The target is a HAD family hydrolase from Conchiformibius, or possibly one domain of it. Its binding site spans helices, strands and loops, and combines aliphatic and aromatic side chains with several charged ones.

Target sequence: MIIFLDFDGVLHPNLALRQGSRLWQQLPVFTTFLSQKEWADCAVVVSSSWRIGRDLAQLQTVFPPDLRPRIIGTTPILHTHNRTRGSRQREIECWLRDFAYPADAWLALDDTAWYFDEHCPHLFLCNGQTGLIHADLPRLHAQLHTLSAKPLP

Starting nanobody (VHH) sequence: QVQLQESGGGLVQAGGSLKLSCTASGLTSSIYAMGWFRQIARKKREFVASILIGTGSTNYLDSVKGRFIISRDDAKNTLYLQMNSLKPEDTAVYYCAATNYGILARSERFYSYWGQGTQVTVSS

Structure prediction before any mutation:
């Protein structure tokens, strides 16, 4: 299972980004989830705009040292001047193809539905005003179980 | 800096068994997954099996599922591939590989360290 992870509106509220303070305040919710035994096989690929101009080692420093090996890459930056509907999903799908990973064995944590196809079953839509919260975790677990149980087409 | 050394290759009749070993040395604390690849002459290297260090979770090429067993002895830093019910199509050079990433990777692009390979020949 691959988790494609957005930062803004997920690991902190969007307001924290604008003020440049209290970044990563929701990171403990994500790292507590990722540290559970049942998800120990999950790897993380960064889909955030934070990947622009940063290498993987720099992005890994956001996370506790024991979790850094599970942050394995970034999605490609598709060089377009205009945003299109589903553009982040296209980048994710490109990564899955380039690394020969199963096309249905992924979930995106993101706060922006526009970047994904309408009703994308792989999207866990976070509230960008709060980021990921503990109350989200039961629904996140349920969606991951559904995605993990499906065989490849 | 990690060094990988395979052993256990050889000639075997169809239906027979072999056990490959791969000993890792050097900076092995930085390795989070290992795997086996094979190369049939003049073809692209293909994924055979991988194991995640820590959890022991495994992944296999479909054509070897149920016949091949990947395992690891953490104390010896040694990776194994038990190959049973061998077929002539399994004839290849088998490579041990390791990665600094915590993923059950099928793509050779994730693997930074490689052994020299060991020949397995299955006669009909």
């Amino acid at each position: 299972m691959i988790i494609f992870l957005d930062f803004d509106g997920v690991l902190h509220p969007n307001l924290a980004l604008r003020q440049g303070s209290r970044l990563w305040q929701q990171l403990p919710v994500f790292t507590t989830f990722l540290s559970q035994k049942e998800w120990a096989d999950c790897a993380v690929v960064v889909s955030s705009s934070w990947r622009i101009g940063r290498d993987l080692a720099q992005l890994q420093t956001v996370f506790p040292p024991d979790l850094r090996p599970r942050i394995i890459g970034t999605t490609p930056i598709l060089h377009t001047h205009n945003r299109t509907r589903g553009s982040r999903q296209r980048e994710i799908e490109c990564w899955l193809r380039d690394f020969a990973y199963p096309a249905d064995a992924w979930l995106a944590l993101d706060d922006t539905a526009w970047y994904f196809d309408e009703h994308c079953p792989h999207l866990f839509l976070c509230n960008g005003q709060t980021g990921l919260i503990h109350a989200d975790l039961p629904r996140l677990h349920a969606q991951l179980h559904t995605l993990s149980a499906k065989p490849l087409p | 800096q990690v060094q990988l050394q395979e052993s256990g290759g050889g000639l075997v009749q169809a239906g027979g068994s072999l056990k490959l070993s791969c000993t890792a040395s050097g900076l092995t604390s930085s390795i989070y997954a290992m795997g086996w690849f094979r190369q049939i002459a003049r073809k692209k290297r293909e994924f055979v099996a991988s194991i995640l260090i820590g959890t022991g979770s495994t992944n296999y090429l479909d054509s070897v599922k149920g016949r091949f067993i990947i395992s690891r002895d953490d104390a010896k830093n040694t990776l194994y591939l038990q190959m049973n019910s061998l077929k002539p199509e399994d004839t290849a050079v088998y490579y041990c590989a390791a990665t600094n990433y915590g993923i059950l990777a099928r793509s050779e692009r994730f693997y930074s360290y490689w052994g020299q390979g060991t020949q397995v020949t299955v006669s009909s």

All structures and outcomes here are computational predictions, with binding judged from a modelled interface rather than measured. Residues are numbered sequentially along each chain, not by an antibody scheme.

Initially, the binder's CDR1 meets target Pro69, and CDR2 meets Ala40 and Asp41. CDR3 covers target Ala43, Leu56, Pro69, Ile72, Trp95, Asp98 and Phe99. Each variant is made from, and compared with, the parent sequence, meaning the best design so far.

## Variant 1: Leu52 to Tyr

Binder Leu52, which rests against target Asp41 from CDR2, becomes Tyr. Predicted binding is weaker, and Leu is retained. The variant cannot be placed reliably, but a larger aromatic ring may be hard to fit beside Asp41.

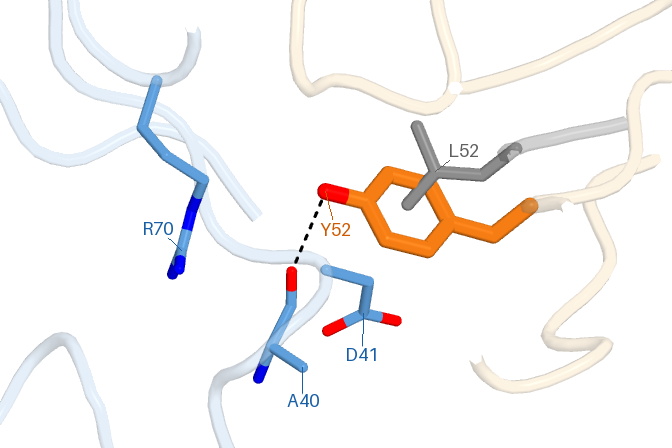
Leu52 to Tyr, with the old side chain in gray, the new one in orange, and target Ala40, Asp41 and Arg70 in blue. These views use one predicted model apiece and draw its polar contacts as dashes; the description keeps to bonds found in a majority of the models.

## Variant 2: Thr55 to Ile

In CDR2, Ile replaces Thr55, which contacts target Ala40 and hydrogen-bonds to Asp41. Predicted affinity is essentially unchanged, and the parent sequence stands. Ile keeps the Ala40 contact, but the bonds to Asp41 from both this position and binder Ser57 disappear. Nonpolar packing may offset their loss.

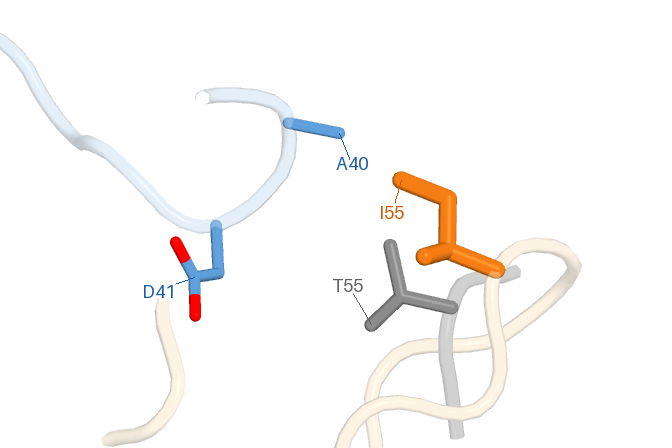
Thr55 to Ile beside target Ala40 and Asp41.

## Variant 3: Ser107 to Tyr

Ser107 of CDR3, which only grazes target Phe99, is changed to Tyr. The substitution is predicted to destabilize the complex greatly and is discarded. No dependable binding geometry emerges, possibly because this position lacks room for a ring.

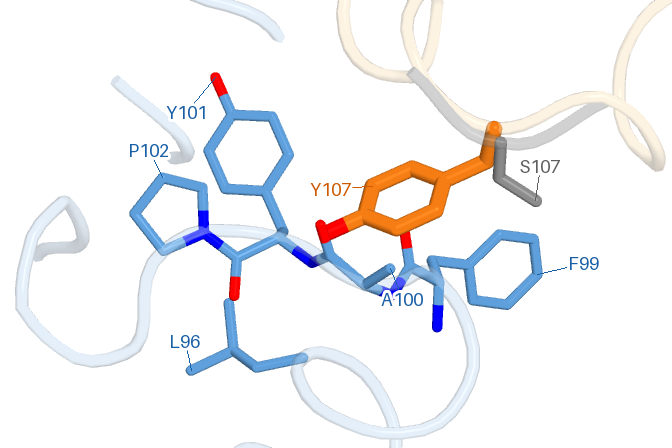
Ser107 to Tyr, overlaid on the parent pose near target Leu96, Phe99 and Tyr101.

## Variant 4: Gly102 to Ser

Ser replaces CDR3 Gly102, whose backbone hydrogen-bonds to that of target Pro69. Predicted binding is much stronger, and this variant becomes the parent sequence. Ser preserves the backbone bond and adds packing against target Pro69 and Arg70. Its small side chain probably fills space that glycine leaves empty, and may also limit the loop's flexibility.

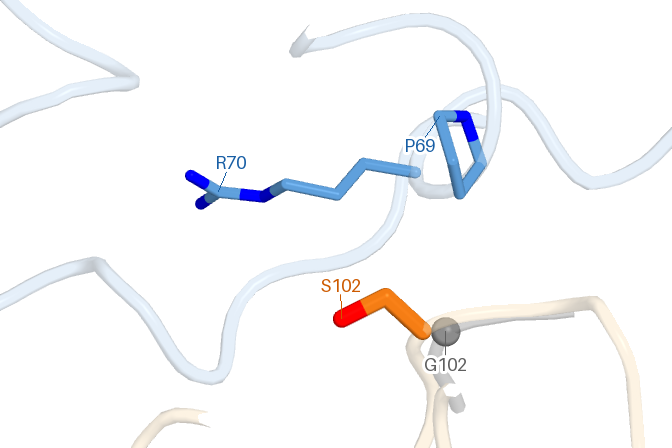
Gly102 to Ser with target Pro69 and Arg70.

## Variant 5: Leu104 to Pro

CDR3 Leu104, which has no persistent contact with the target, becomes Pro. The variant comes out far behind in the prediction, so Leu stays. Its placement is uncertain. Proline restricts the backbone and removes an amide hydrogen, which could distort the neighbouring residues that do contact the target.

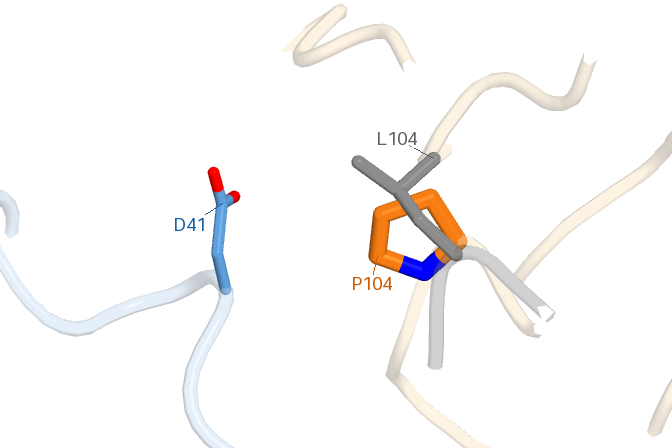
Leu104 to Pro near target Asp41.

## Variant 6: Tyr101 to Gly

Binder Tyr101 lies against target Leu56 and Ile72 and is here replaced by Gly. Predicted affinity decreases sharply, and the substitution is not kept. The model finds no reliable arrangement for the complex. Removing the ring probably uncovers the two aliphatic residues while loosening CDR3.

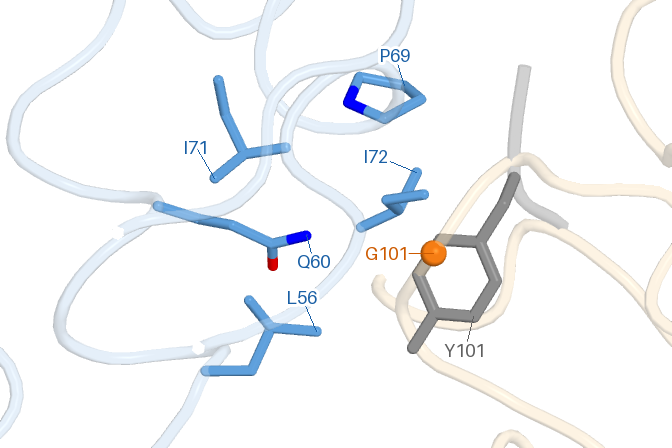
Binder Tyr101 to Gly with target Leu56, Gln60 and Ile72.

## Variant 7: Asn100 to Phe

Phe is substituted for CDR3 Asn100, which has only marginal contact with target Pro69. The variant comes out behind in the prediction, leaving the parent sequence in place. Phe touches Pro69 just as lightly, so the contacts do not explain the difference.

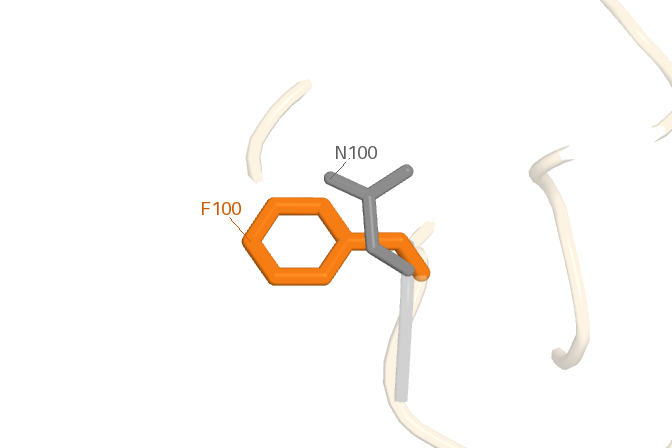
Asn100 to Phe, with no target residue near enough to be shown.

## Variant 8: Ser102 to Asp

Binder Ser102, which bonds to the backbone of target Pro69 and sits against Pro69 and Arg70, becomes Asp. Predicted binding is much weaker, and Ser is retained. Although Arg70 offers an opposite charge, no well-defined pose results. The cost of stripping water from a carboxylate in a close-fitting position may outweigh that attraction.

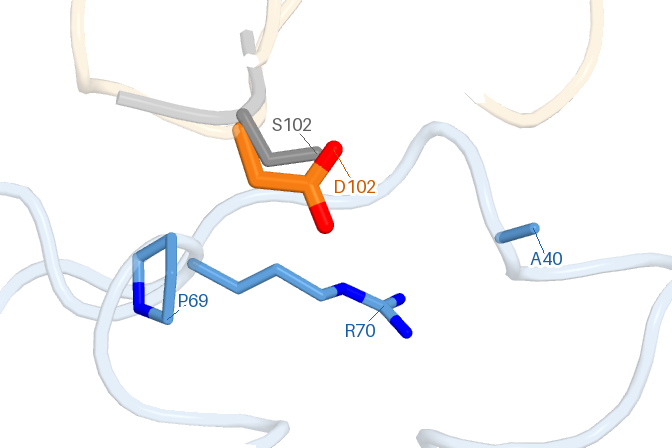
Ser102 to Asp, superimposed on the parent pose with target Ala40, Pro69 and Arg70.

## Variant 9: Ser57 to Asp and Leu104 to Tyr

Asp replaces binder Ser57, a hydrogen-bond partner of target Asp41, and Tyr replaces binder Leu104, which has no lasting target contact. The pair is predicted to destabilize the complex severely, and neither is kept. The new contacts are unresolved. Repulsion between the two aspartates is plausible, but cannot be separated from the added bulk at position 104.

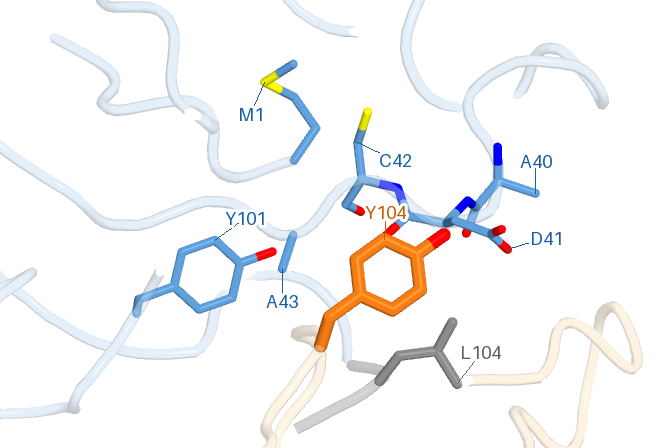
Leu104 to Tyr, overlaid on the parent pose near target Asp41, Ala43 and Tyr101.

## Variant 10: Tyr101 to Phe

Changing binder Tyr101 to Phe removes the hydroxyl from the ring that meets target Leu56 and Ile72. Predicted affinity increases, and Phe101 joins Ser102 in the parent sequence. The ring contacts the same two residues. Together with the Gly result, this suggests that the ring supplies the useful packing, whereas the hydroxyl is less suited to this nonpolar patch.

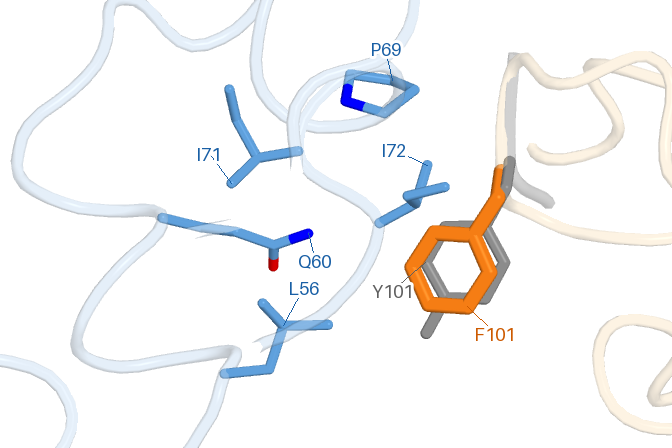
Binder Tyr101 to Phe with target Leu56, Gln60 and Ile72.

## Variant 11: Tyr32 to Arg and Thr55 to Asp

CDR1 Tyr32, which rests on target Pro69, becomes Arg, while CDR2 Thr55, hydrogen-bonded to target Asp41, becomes Asp. The variant falls far behind in the prediction and is set aside. It has no trustworthy pose. Lost aromatic packing on the proline, repulsion from Asp41, or both could be responsible.

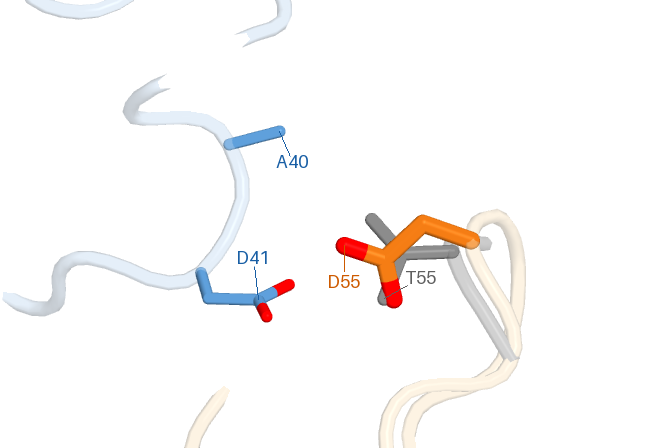
Thr55 to Asp, placed on the parent pose beside target Ala40 and Asp41.

## Variant 12: Asn100 to Gln and Ile103 to Val

Within CDR3, Gln replaces Asn100, which brushes target Pro69, and Val replaces Ile103, which packs against target Ala43 and Ile72. Predicted binding is stronger, and both substitutions enter the parent sequence. Each new residue keeps its predecessor's contacts, which therefore offer no clear explanation. The smaller Val may fit more comfortably, but neither substitution can be credited alone.

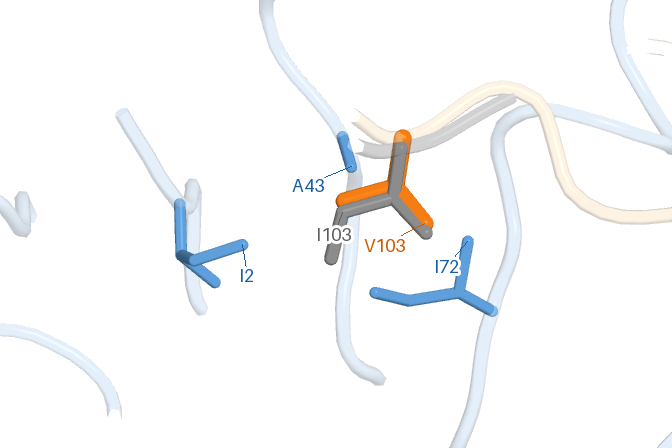
Ile103 to Val with target Ile2, Ala43 and Ile72.

## Variant 13: Phe110 to Pro

CDR3 Phe110, nestled against target Ile72, Trp95 and Phe99, is changed to Pro. Predicted affinity decreases steeply, so Phe remains. The binder shifts, and Pro makes only a glancing contact with Ile72. Losing the ring that spans this hydrophobic cluster is the likely cause, perhaps compounded by backbone strain.

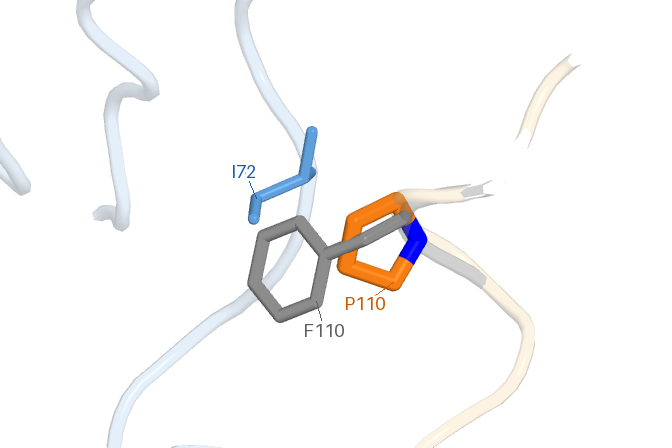
Phe110 to Pro near target Ile72, with the parent binder overlaid on the variant's pose.

## Variant 14: Tyr32 to His and Arg109 to Asn

Binder Tyr32, in contact with target Pro69, becomes His. Binder Arg109, which hydrogen-bonds to the backbone of target Asp98 and lies against Phe99, becomes Asn. Predicted binding is far weaker, and the parent sequence is unchanged. In a shifted pose, His still meets Pro69, but Asn loses the Asp98 bond and scarcely reaches Phe99. This points toward the shorter side chain at position 109, although His32 may contribute.

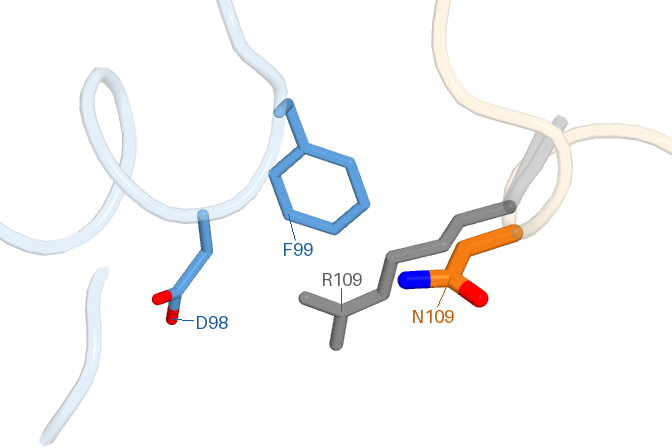
Arg109 to Asn with target Asp98 and Phe99.

## Variant 15: Ser102 to Arg and Leu104 to Tyr

Arg replaces binder Ser102, which contacts target Pro69 and Arg70 and shares a backbone hydrogen bond with the former. Tyr replaces binder Leu104, which now lightly touches target Tyr101. The combination is predicted to destabilize the complex greatly and is not adopted. No pose can be assigned with confidence. Arg may be crowded or repelled by target Arg70, but Tyr104, also present in variant 9, could contribute to both losses.

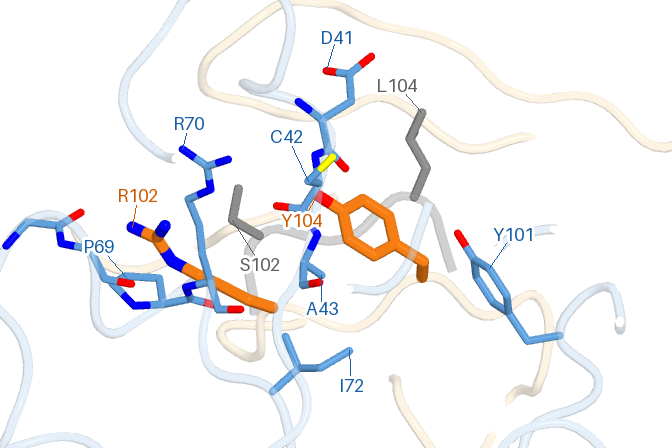
Ser102 to Arg and Leu104 to Tyr, overlaid on the parent pose with target Asp41, Pro69, Arg70 and Tyr101.

## Resulting design and preferences of the site

The best design overall is variant 12, which carries Asn100 to Gln, Tyr101 to Phe, Gly102 to Ser and Ile103 to Val, all in CDR3. Its predicted binding is much stronger than that of the starting nanobody, and its interface is modelled with moderate confidence.

Final sequence: QVQLQESGGGLVQAGGSLKLSCTASGLTSSIYAMGWFRQIARKKREFVASILIGTGSTNYLDSVKGRFIISRDDAKNTLYLQMNSLKPEDTAVYYCAATQFSVLARSERFYSYWGQGTQVTVSS

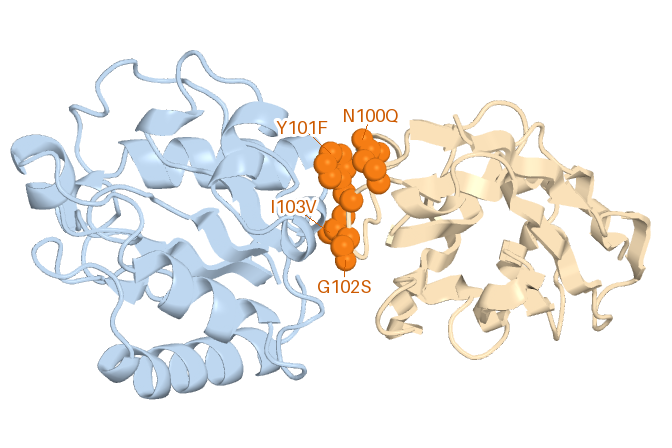
The final complex, with the target in pale blue, the binder in pale orange, and side chains that differ from the start as orange spheres.

The predictions favor a CDR3 that surrounds target Ile72 with nonpolar side chains. These are a ring at binder position 101 (Phe in preference to Tyr) toward target Leu56, a branched aliphatic residue at 103 toward Ala43, and Phe at 110 against Trp95 and Phe99. Val103 is supported only in combination with Gln100. At binder position 102, a small, neutral Ser is preferred, adding packing while keeping the backbone bond to target Pro69.

Around this core, the favored design retains binder Arg109, which reaches the backbone of target Asp98, and binder Tyr32 on target Pro69, although the evidence for both comes from paired substitutions. Uncharged Leu52, Thr55 and Ser57 in CDR2 face target Asp41, and position 55 also tolerates Ile.

The predictions disfavor aromatic bulk at binder positions 52, 100 and 107, proline at 104 or 110, removal of the ring at 101, and Asp at 102. Less certainly, because they appear only in pairs, they also argue against Arg at 102, Tyr at 104 and acidic residues facing target Asp41.